Review of an antibody Fv against a Ruminococcus DUF4177 protein

The binder, an antibody Fv, covered a mixed surface on a DUF4177 domain-containing protein from Ruminococcus. The site included a hydrophobic patch where strands met a helix, a charged loop beside it, and the polar ends of the target chain.

Target sequence: MKYIYVKARKKLSGSFYIKSREGELRPREVIDKMAEQGYRYVGHVPVYIGVQGALEEYDMIFEECGKQ

Starting design: VH: QVQLVQSGAEVKKPGSSVKVSCKASGYTSKFGTYHWVRQAPGQGLEWMGIIDPYFDSTYYNQRFKGRVTITADESTSTAYMELSSLRSEDTAVYYCARSENFFSELQYWGQGTLVTVSS VL: DIVMTQTPLSLSVTPGQPASISCRSSQSLLHSSGNTYLHWYLQKPGQSPQLLIYKASNRFSGVPDRFSGSGSGTDFTLKISRVEAEDVGVYYCMQSLDFPFTFGQGTKLEIK

This is the structural model for those sequences.
Amino acid sequence: MKYIYVKARKKLSGSFYIKSREGELRPREVIDKMAEQGYRYVGHVPVYIGVQGALEEYDMIFEECGKQ
Amino acid sequence: QVQLVQSGAEVKKPGSSVKVSCKASGYTSKFGTYHWVRQAPGQGLEWMGIIDPYFDSTYYNQRFKGRVTITADESTSTAYMELSSLRSEDTAVYYCARSENFFSELQYWGQGTLVTVSS
Amino acid sequence: DIVMTQTPLSLSVTPGQPASISCRSSQSLLHSSGNTYLHWYLQKPGQSPQLLIYKASNRFSGVPDRFSGSGSGTDFTLKISRVEAEDVGVYYCMQSLDFPFTFGQGTKLEIK
Repeated sequence: MKYIYVKARKKLSGSFYIKSREGELRPREVIDKMAEQGYRYVGHVPVYIGVQGALEEYDMIFEECGKQ
Repeated sequence: QVQLVQSGAEVKKPGSSVKVSCKASGYTSKFGTYHWVRQAPGQGLEWMGIIDPYFDSTYYNQRFKGRVTITADESTSTAYMELSSLRSEDTAVYYCARSENFFSELQYWGQGTLVTVSS
Repeated sequence: DIVMTQTPLSLSVTPGQPASISCRSSQSLLHSSGNTYLHWYLQKPGQSPQLLIYKASNRFSGVPDRFSGSGSGTDFTLKISRVEAEDVGVYYCMQSLDFPFTFGQGTKLEIK
């Protein structure tokens, strides 16, 4: 089973964003767009934790779901 | 309907790098993906990796251990594959391929680029 | 990695006769979505691979109806009902269920 990973990065403001071809997206917007394509959000995995223990980057995890 | 045109053949020395381009034309889908597949002389097909240009997400075959980098430039509809630390066993024809459905079958293939690594 | 095994590795066929190529995967290629991620390609002499059959049984656009795919789970078959001279080349199965995507070893089809 293949999982699709979409990288989320932290802004200086502390909020997370995802780069896309159509500009910066919020994590919730990515979840909605992937759902439109038949992919459901599974969860996330930390990718980079900064020196003070703050999460700086994570991967959002998606998998294909059944069509109805 | 989608056509993929790759850059020309290359002759390289061991230890160097090669960057092969793949330009797409025709109607391409928003979530289409580029793949790179190589074929050593007289051998079968070996999948190297994929890029999703929409999210700039990449996945690599671990056999290449960080020697492969795949990128895309959406302004020119072009994907690139760079293979570093070349060895003689990297001599192969390198194909780009495109799937018009997210992480699906390889529907369209480029003409291939011969990369020869010789000392 | 999912291992893809093709049989036979070489096949010699009289024009007009049927041909059958088998592909076996080391694990099921059926996804919970209901899709089976098994695809067939033909590489004609001196050419790039071309897609024939996707998701086990669907013919790609422009592929003649003499090509058909069947199978489920781990066992898959590509059939050519009447082999023509233009069908010579190497046939590959490929799985796209999991990374890395993997191909079978190929089956060379020749005309007697």

All structures and outcomes here were computed from predicted models of the interface, and none was measured. Residues are numbered sequentially along each chain. Binder residues are marked heavy or light, and unmarked residues belong to the target. Each trial was compared with the parent, the best design up to that point.

1. Heavy Phe103Trp enlarged a CDR-H3 residue that lay against Lys2 and Ile4 and made a backbone hydrogen bond to Lys2. Predicted affinity was lower. No reliable binding pose emerged, so crowding by the larger ring is only a possible explanation.

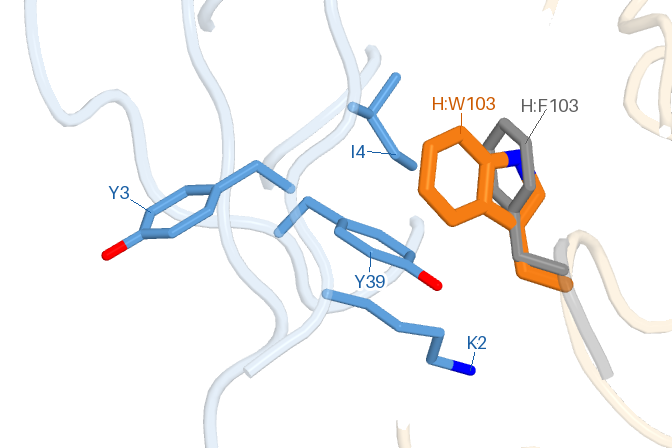
Heavy Phe103Trp, with the old side chain in gray, the new one in orange, and target Lys2, Tyr3, Ile4 and Tyr39 in blue. These views use one predicted model apiece and draw its polar contacts as dashes; the discussion ignores those that don't recur across predictions.

2. Heavy Ser57Asn changed a CDR-H2 residue that hydrogen-bonded to the backbone of Tyr5. Predicted affinity was essentially unchanged, and the parent stayed. Asparagine made the same bond, suggesting that either small polar side chain could serve this strand.

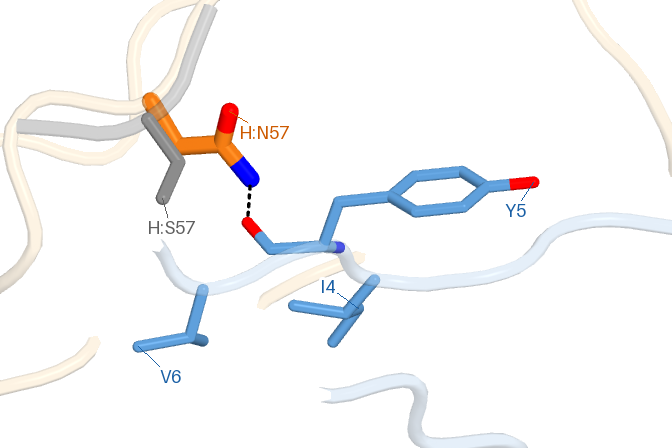
Heavy Ser57Asn beside target Ile4, Tyr5 and Val6.

3. Heavy Asp52Leu, Tyr54Phe and Phe103Leu came together. The aspartate had no steady contact, the tyrosine lay along Ser20, Arg21 and Glu22 with a hydrogen bond to Glu22, and the phenylalanine touched Lys2 and Ile4. The modelled interaction became far stronger, and all three were carried forward. Heavy Leu52 grazed Ile4, heavy Phe54 kept the loop packing without the Glu22 bond, and heavy Leu103 also reached Tyr39. Removing a charge beside hydrophobic Ile4 may have helped, but no mutation was isolated.

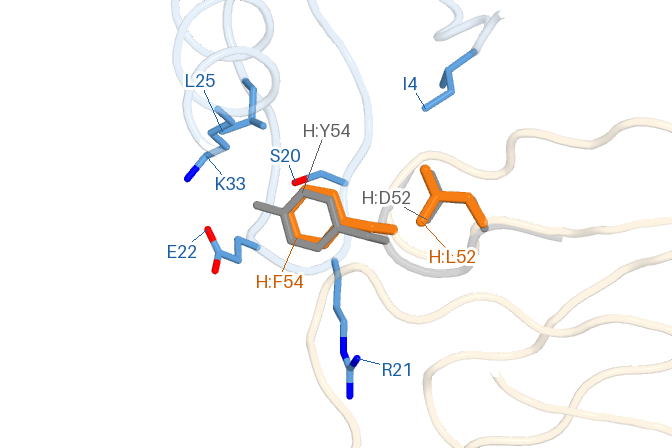
Heavy Tyr54Phe and Asp52Leu with target Ile4, Ser20, Arg21 and Glu22.

4. Heavy Phe102Met and Leu103Ile were combined with light His31Leu and Ser33Gly. The heavy pair had covered Lys2, Ile4, Met34, Gln37 and Tyr39, while both light residues touched Glu64. The variant came out far behind in the prediction and could not be placed with confidence. Losing a ring on the hydrophobic patch or polar partners for Glu64 could each have contributed.

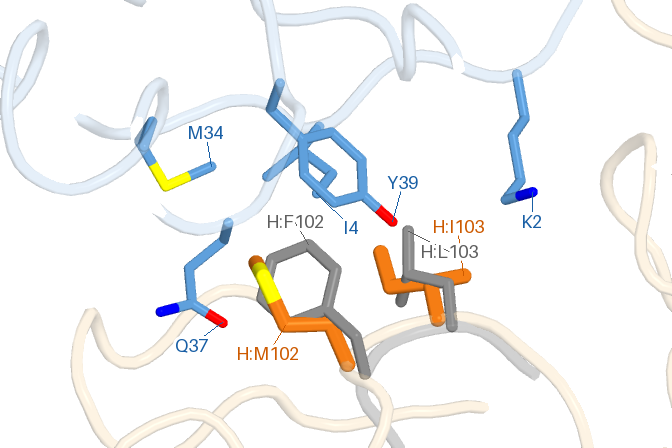
Heavy Phe102Met and Leu103Ile near target Lys2, Ile4, Met34 and Tyr39.

5. Heavy Leu52Phe, heavy Phe102Met and light Asn35Asp altered, respectively, a slight contact with Ile4, the ring against Met34 and Tyr39, and a hydrogen bond to Glu64. Predicted affinity was far lower. The pose was uncertain, although aspartate near Glu64 would be expected to repel it, and methionine lacks the flat packing face of phenylalanine.

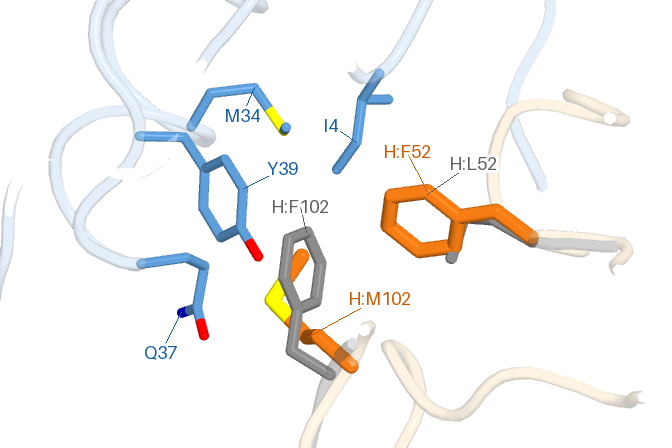
Heavy Phe102Met and Leu52Phe near target Ile4, Met34, Gln37 and Tyr39.

6. Light Ser33Phe, Leu97Glu and Asp98Ile replaced residues that, in turn, hydrogen-bonded to Glu64, brushed Lys2 and bonded to the Met1 backbone. The variant underperformed in silico. The new ring lay against Arg40, Glu63 and Cys65, but the isoleucine found no steady partner, and neighbouring light residues lost bonds to Glu64 and Lys67. The added packing apparently did not repay the lost polar contacts.

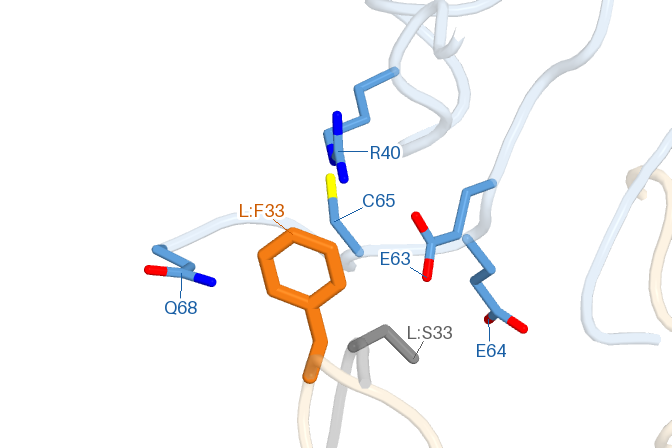
Light Ser33Phe near target Arg40, Glu63, Glu64 and Cys65, with the old binder laid onto the new pose.

7. Heavy Phe55His accompanied light Ser33Asp, Leu97Gln and Asp98Tyr. The phenylalanine had nestled among Val6, Ile18, Ser20, Val30 and Met34, and the light residues touched Glu64, Lys2 and Met1. The modelled interaction became far weaker, with no dependable pose. Polar histidine probably suited that largely hydrophobic cluster poorly, and another acid beside Glu64 may have added to the cost.

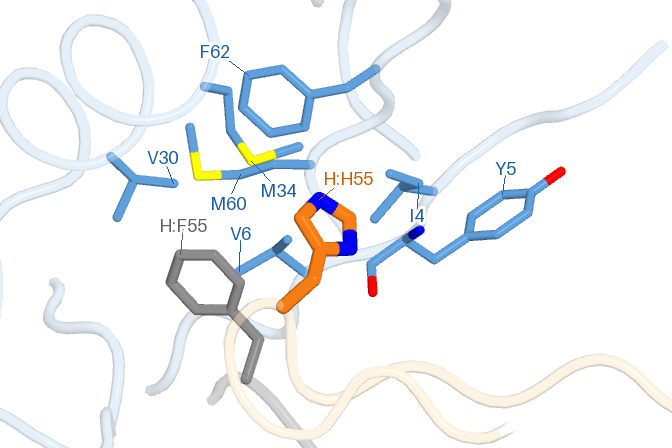
Heavy Phe55His near target Val6, Val30 and Met34, with the variant laid onto the parent's pose.

8. Heavy Phe54Tyr and Leu103Phe restored the starting residues at the Arg21 loop and beside Ile4, while heavy Ser57Asn and light Ser33Asn changed hydrogen-bond partners of Tyr5 and Glu64. This design was expected to be a much weaker binder. It gave no trustworthy pose, though the result was consistent with one or both reverted positions having mattered in trial 3.

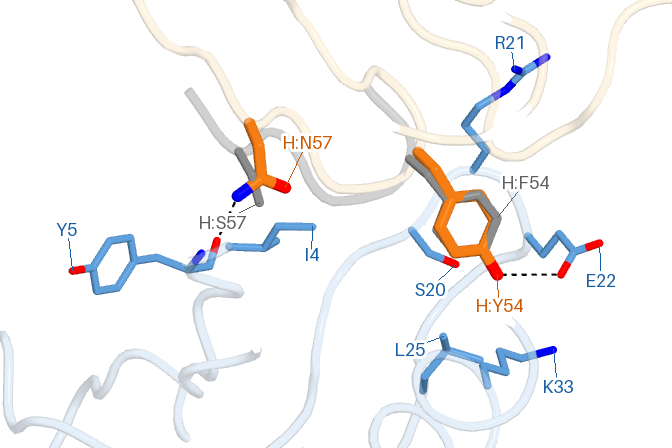
Heavy Phe54Tyr and Ser57Asn with target Tyr5, Ser20, Arg21 and Glu22.

9. Heavy Ser29Gln, Phe31Thr and Leu52Val changed residues that, respectively, grazed Arg21, rested on Gln37 and grazed Ile4. The variant fell far behind in the prediction. Threonine hardly reached Gln37, and glutamine and valine made no lasting contact. The shorter side chains at heavy 31 and 52 may have left the interface less well filled.

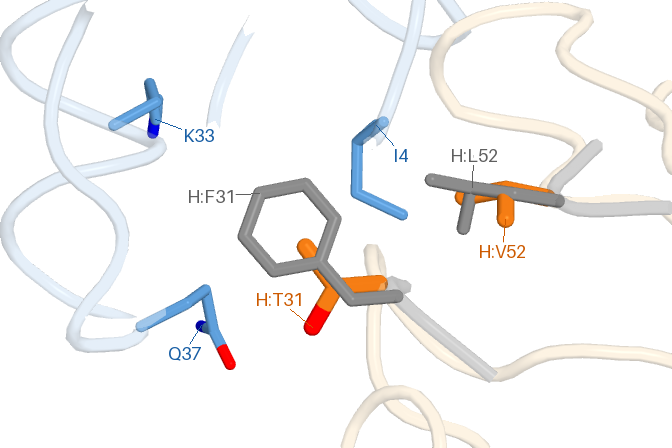
Heavy Phe31Thr and Leu52Val near target Ile4, Lys33 and Gln37.

10. Light His31Tyr replaced a CDR-L1 residue that rested against Glu64. Predicted affinity was higher, and this became the parent. The pose shifted, with tyrosine lying against Lys2 and Glu63 and hydrogen-bonding to Tyr3 and Glu63. Heavy Leu52 settled onto Ile4 and heavy Phe54 reached Leu25, although heavy-chain bonds to Tyr5 and Lys2 were lost. The longer, hydroxyl-tipped side chain probably helped by bridging two target strands.

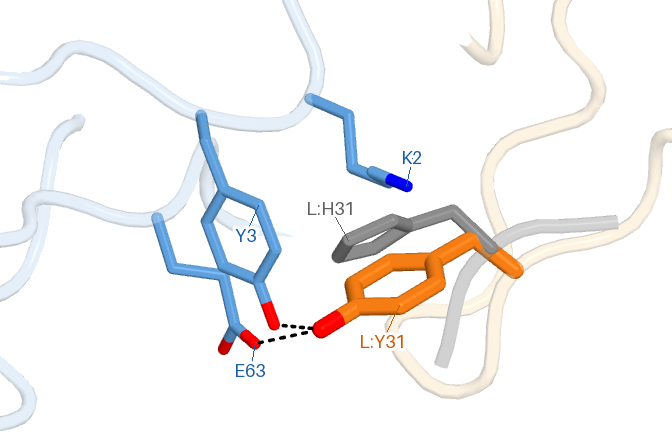
Light His31Tyr with target Lys2, Tyr3 and Glu63, with the old binder laid onto the new pose.

11. Heavy Phe54Asp, Tyr59Val and Phe102Thr, with light Tyr37Asp, replaced four aromatics. In that order, they had covered the Arg21 loop, brushed Tyr5, occupied the patch around Met34, and contacted Met1, Lys2 and Glu64. The variant greatly underperformed in silico. In a shifted pose, heavy Asp54 formed salt bridges with Arg21 and Lys33, light Asp37 paired with Lys2, and heavy Thr102 bonded to Glu64. Charge pairing apparently could not replace the aromatic packing.

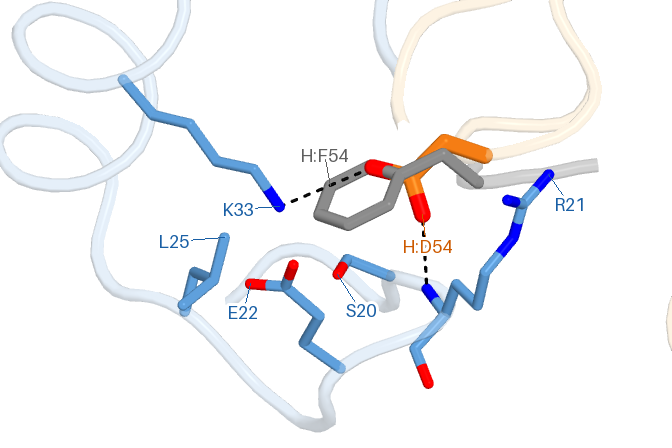
Heavy Phe54Asp near target Arg21, Glu22, Leu25 and Lys33.

12. Heavy Thr28Ile, heavy Ser57Asn and light Ser33Asn changed one residue without steady contact and two that skimmed Tyr5 and the Glu64 region. Predicted affinity was far lower. The asparagines bonded to the backbones of Tyr5 and Glu64, while heavy Phe102 lost backbone bonds to Met1 and Tyr39. This exchange did not clearly explain so large a drop.

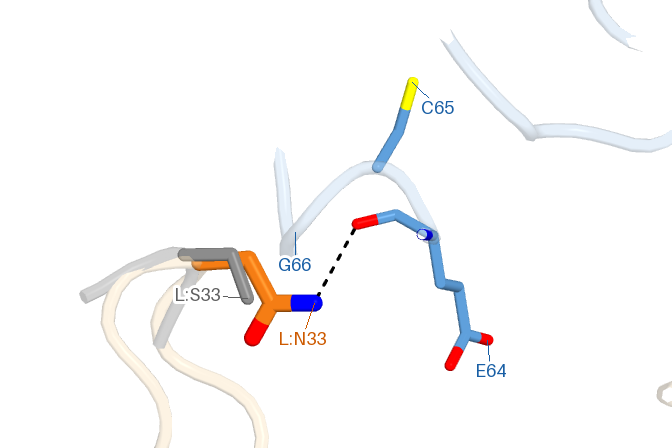
Light Ser33Asn beside target Glu64, Cys65 and Gly66.

13. Heavy Phe54Tyr, heavy Leu103Phe and light Tyr31His restored three starting residues. In the parent, the first position covered the Arg21 loop, the second lightly touched Met1, Tyr39 and Glu64, and the third bridged Tyr3 and Glu63. The modelled interaction became weaker. The pose shifted and several original contacts returned, but the bridge disappeared, a likely contributor given trial 10.

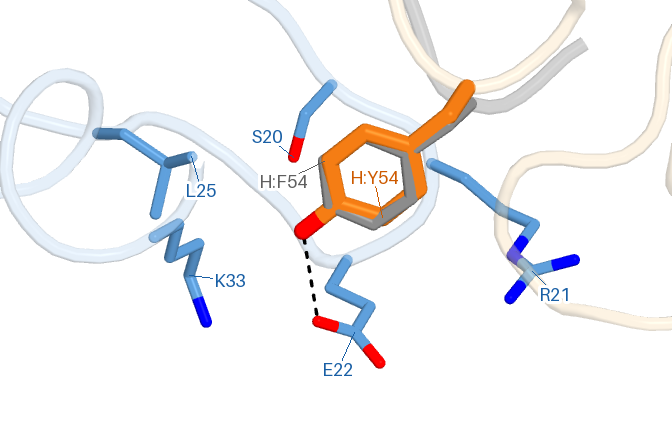
Heavy Phe54Tyr beside target Ser20, Arg21, Glu22 and Leu25.

14. Heavy Phe54Met and Phe55Leu came with light Leu97Val and Phe101Leu. The heavy rings had covered the Arg21 loop and the cluster around Val30. Light Leu97 touched Lys2, and light Phe101 had no steady partner. The design was expected to be a far weaker binder. Its pose was unresolved, but losing two adjacent packing rings was a plausible cause.

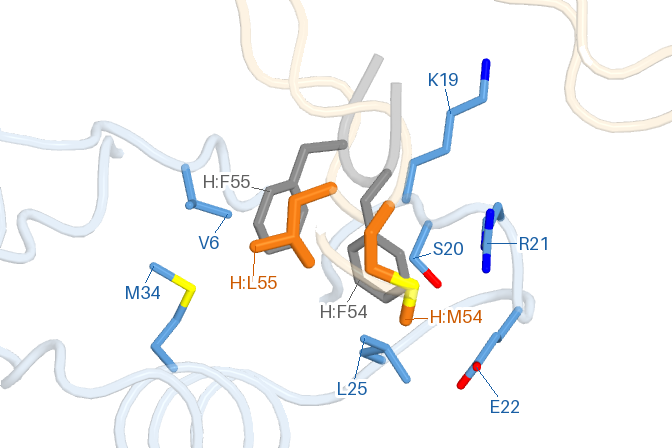
Heavy Phe55Leu and Phe54Met near target Val6, Arg21, Leu25 and Met34.

15. Heavy Phe54Trp alone enlarged the ring lying on Ser20, Arg21, Glu22 and Leu25. It came out far behind in the prediction. No convincing pose was found, perhaps because the indole could not fit while preserving the backbone bond to Arg21.

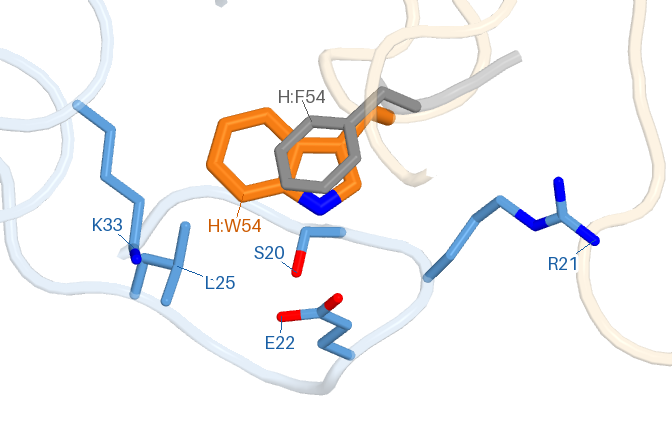
Heavy Phe54Trp near target Ser20, Arg21, Glu22 and Leu25.

16. Light Asn58Trp changed a CDR-L2 residue that only just reached Lys67. Predicted affinity stayed level, and the parent was retained. Tryptophan lay against Lys67 and light Asn35 gained a bond to that residue's backbone, but contacts with this possibly mobile chain end seemed to be worth little.

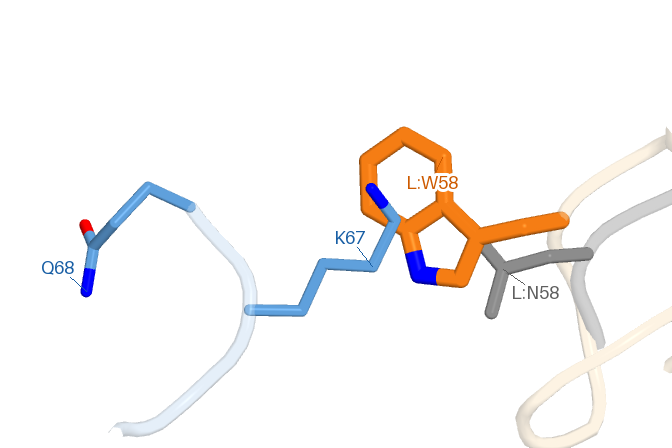
Light Asn58Trp beside target Lys67 and Gln68.

17. Heavy Phe54Tyr, Phe102Tyr and Ser104Tyr altered contacts with the Arg21 loop, the patch around Met34, and Met1, respectively. The modelled interaction became much weaker, and the binder's placement was uncertain. Burying a hydroxyl in the hydrophobic patch or crowding Met1 might have been responsible.

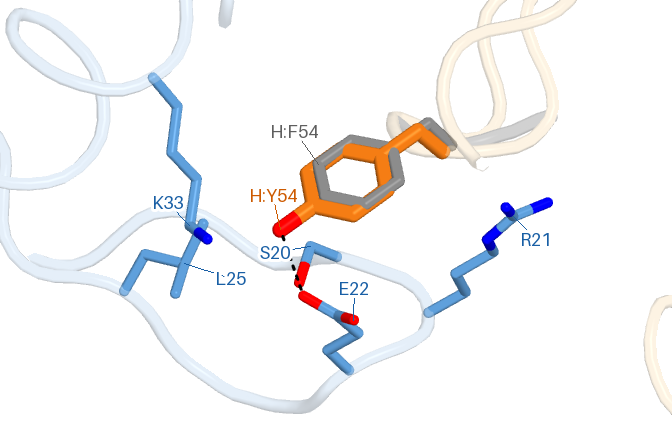
Heavy Phe54Tyr with target Arg21, Glu22, Leu25 and Lys33.

18. Heavy Ser57Asn joined light Ser33Asn, Ser96Asn and Phe101Tyr. The first two positions had skimmed Tyr5 and the Glu64 region, and the other two, in CDR-L3, had no steady contact. The variant outperformed the parent in silico and was kept. The first two asparagines bonded to the Tyr5 and Glu64 backbones, light Asn96 made a backbone hydrogen bond to Lys2, and light Tyr101 brushed Lys2. Trial 12 shared the first two mutations, so the difference presumably lay in the CDR-L3 pair, the absence of heavy Thr28Ile, or both.

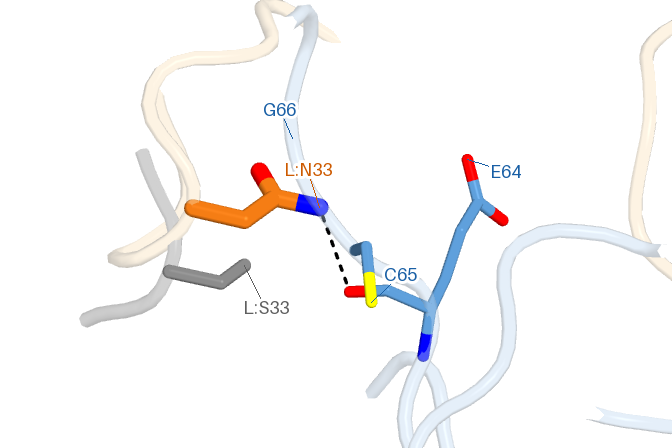
Light Ser33Asn with target Glu64, Cys65 and Gly66.

The design from trial 18 was the best overall, with far higher predicted affinity than the start and a confidently modelled interface. It carried heavy Asp52Leu, Tyr54Phe, Ser57Asn and Phe103Leu, and light His31Tyr, Ser33Asn, Ser96Asn and Phe101Tyr.

Final design: VH: QVQLVQSGAEVKKPGSSVKVSCKASGYTSKFGTYHWVRQAPGQGLEWMGIILPFFDNTYYNQRFKGRVTITADESTSTAYMELSSLRSEDTAVYYCARSENFLSELQYWGQGTLVTVSS VL: DIVMTQTPLSLSVTPGQPASISCRSSQSLLYSNGNTYLHWYLQKPGQSPQLLIYKASNRFSGVPDRFSGSGSGTDFTLKISRVEAEDVGVYYCMQNLDFPYTFGQGTKLEIK

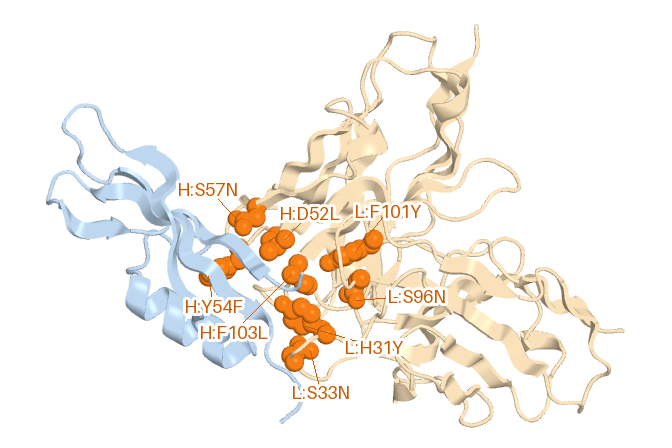
The final complex, with the target in pale blue, the binder in pale orange, and side chains that differ from the start as orange spheres.

The predictions favored a closely fitted hydrophobic core: heavy Phe54 along the Arg21 loop, heavy Phe55 against Val6, Ile18, Val30 and Met34, and heavy Phe102 against Ile4, Met34 and Tyr39, with leucines at heavy 52 and 103 beside Ile4. Most of this evidence came from combined mutations. On the light chain, they favored neutral hydrogen-bonding side chains facing Lys2, Glu63 and Glu64. Light Tyr31 was the only gain isolated by a single mutation, while the asparagines at heavy 57 and light 33 depended on context. The predictions argued against tryptophan at heavy 54 or 103, and against combinations that replaced the core phenylalanines, shortened heavy 31 and 52, or put acids near Glu64, even when new hydrogen bonds, salt bridges or packing appeared.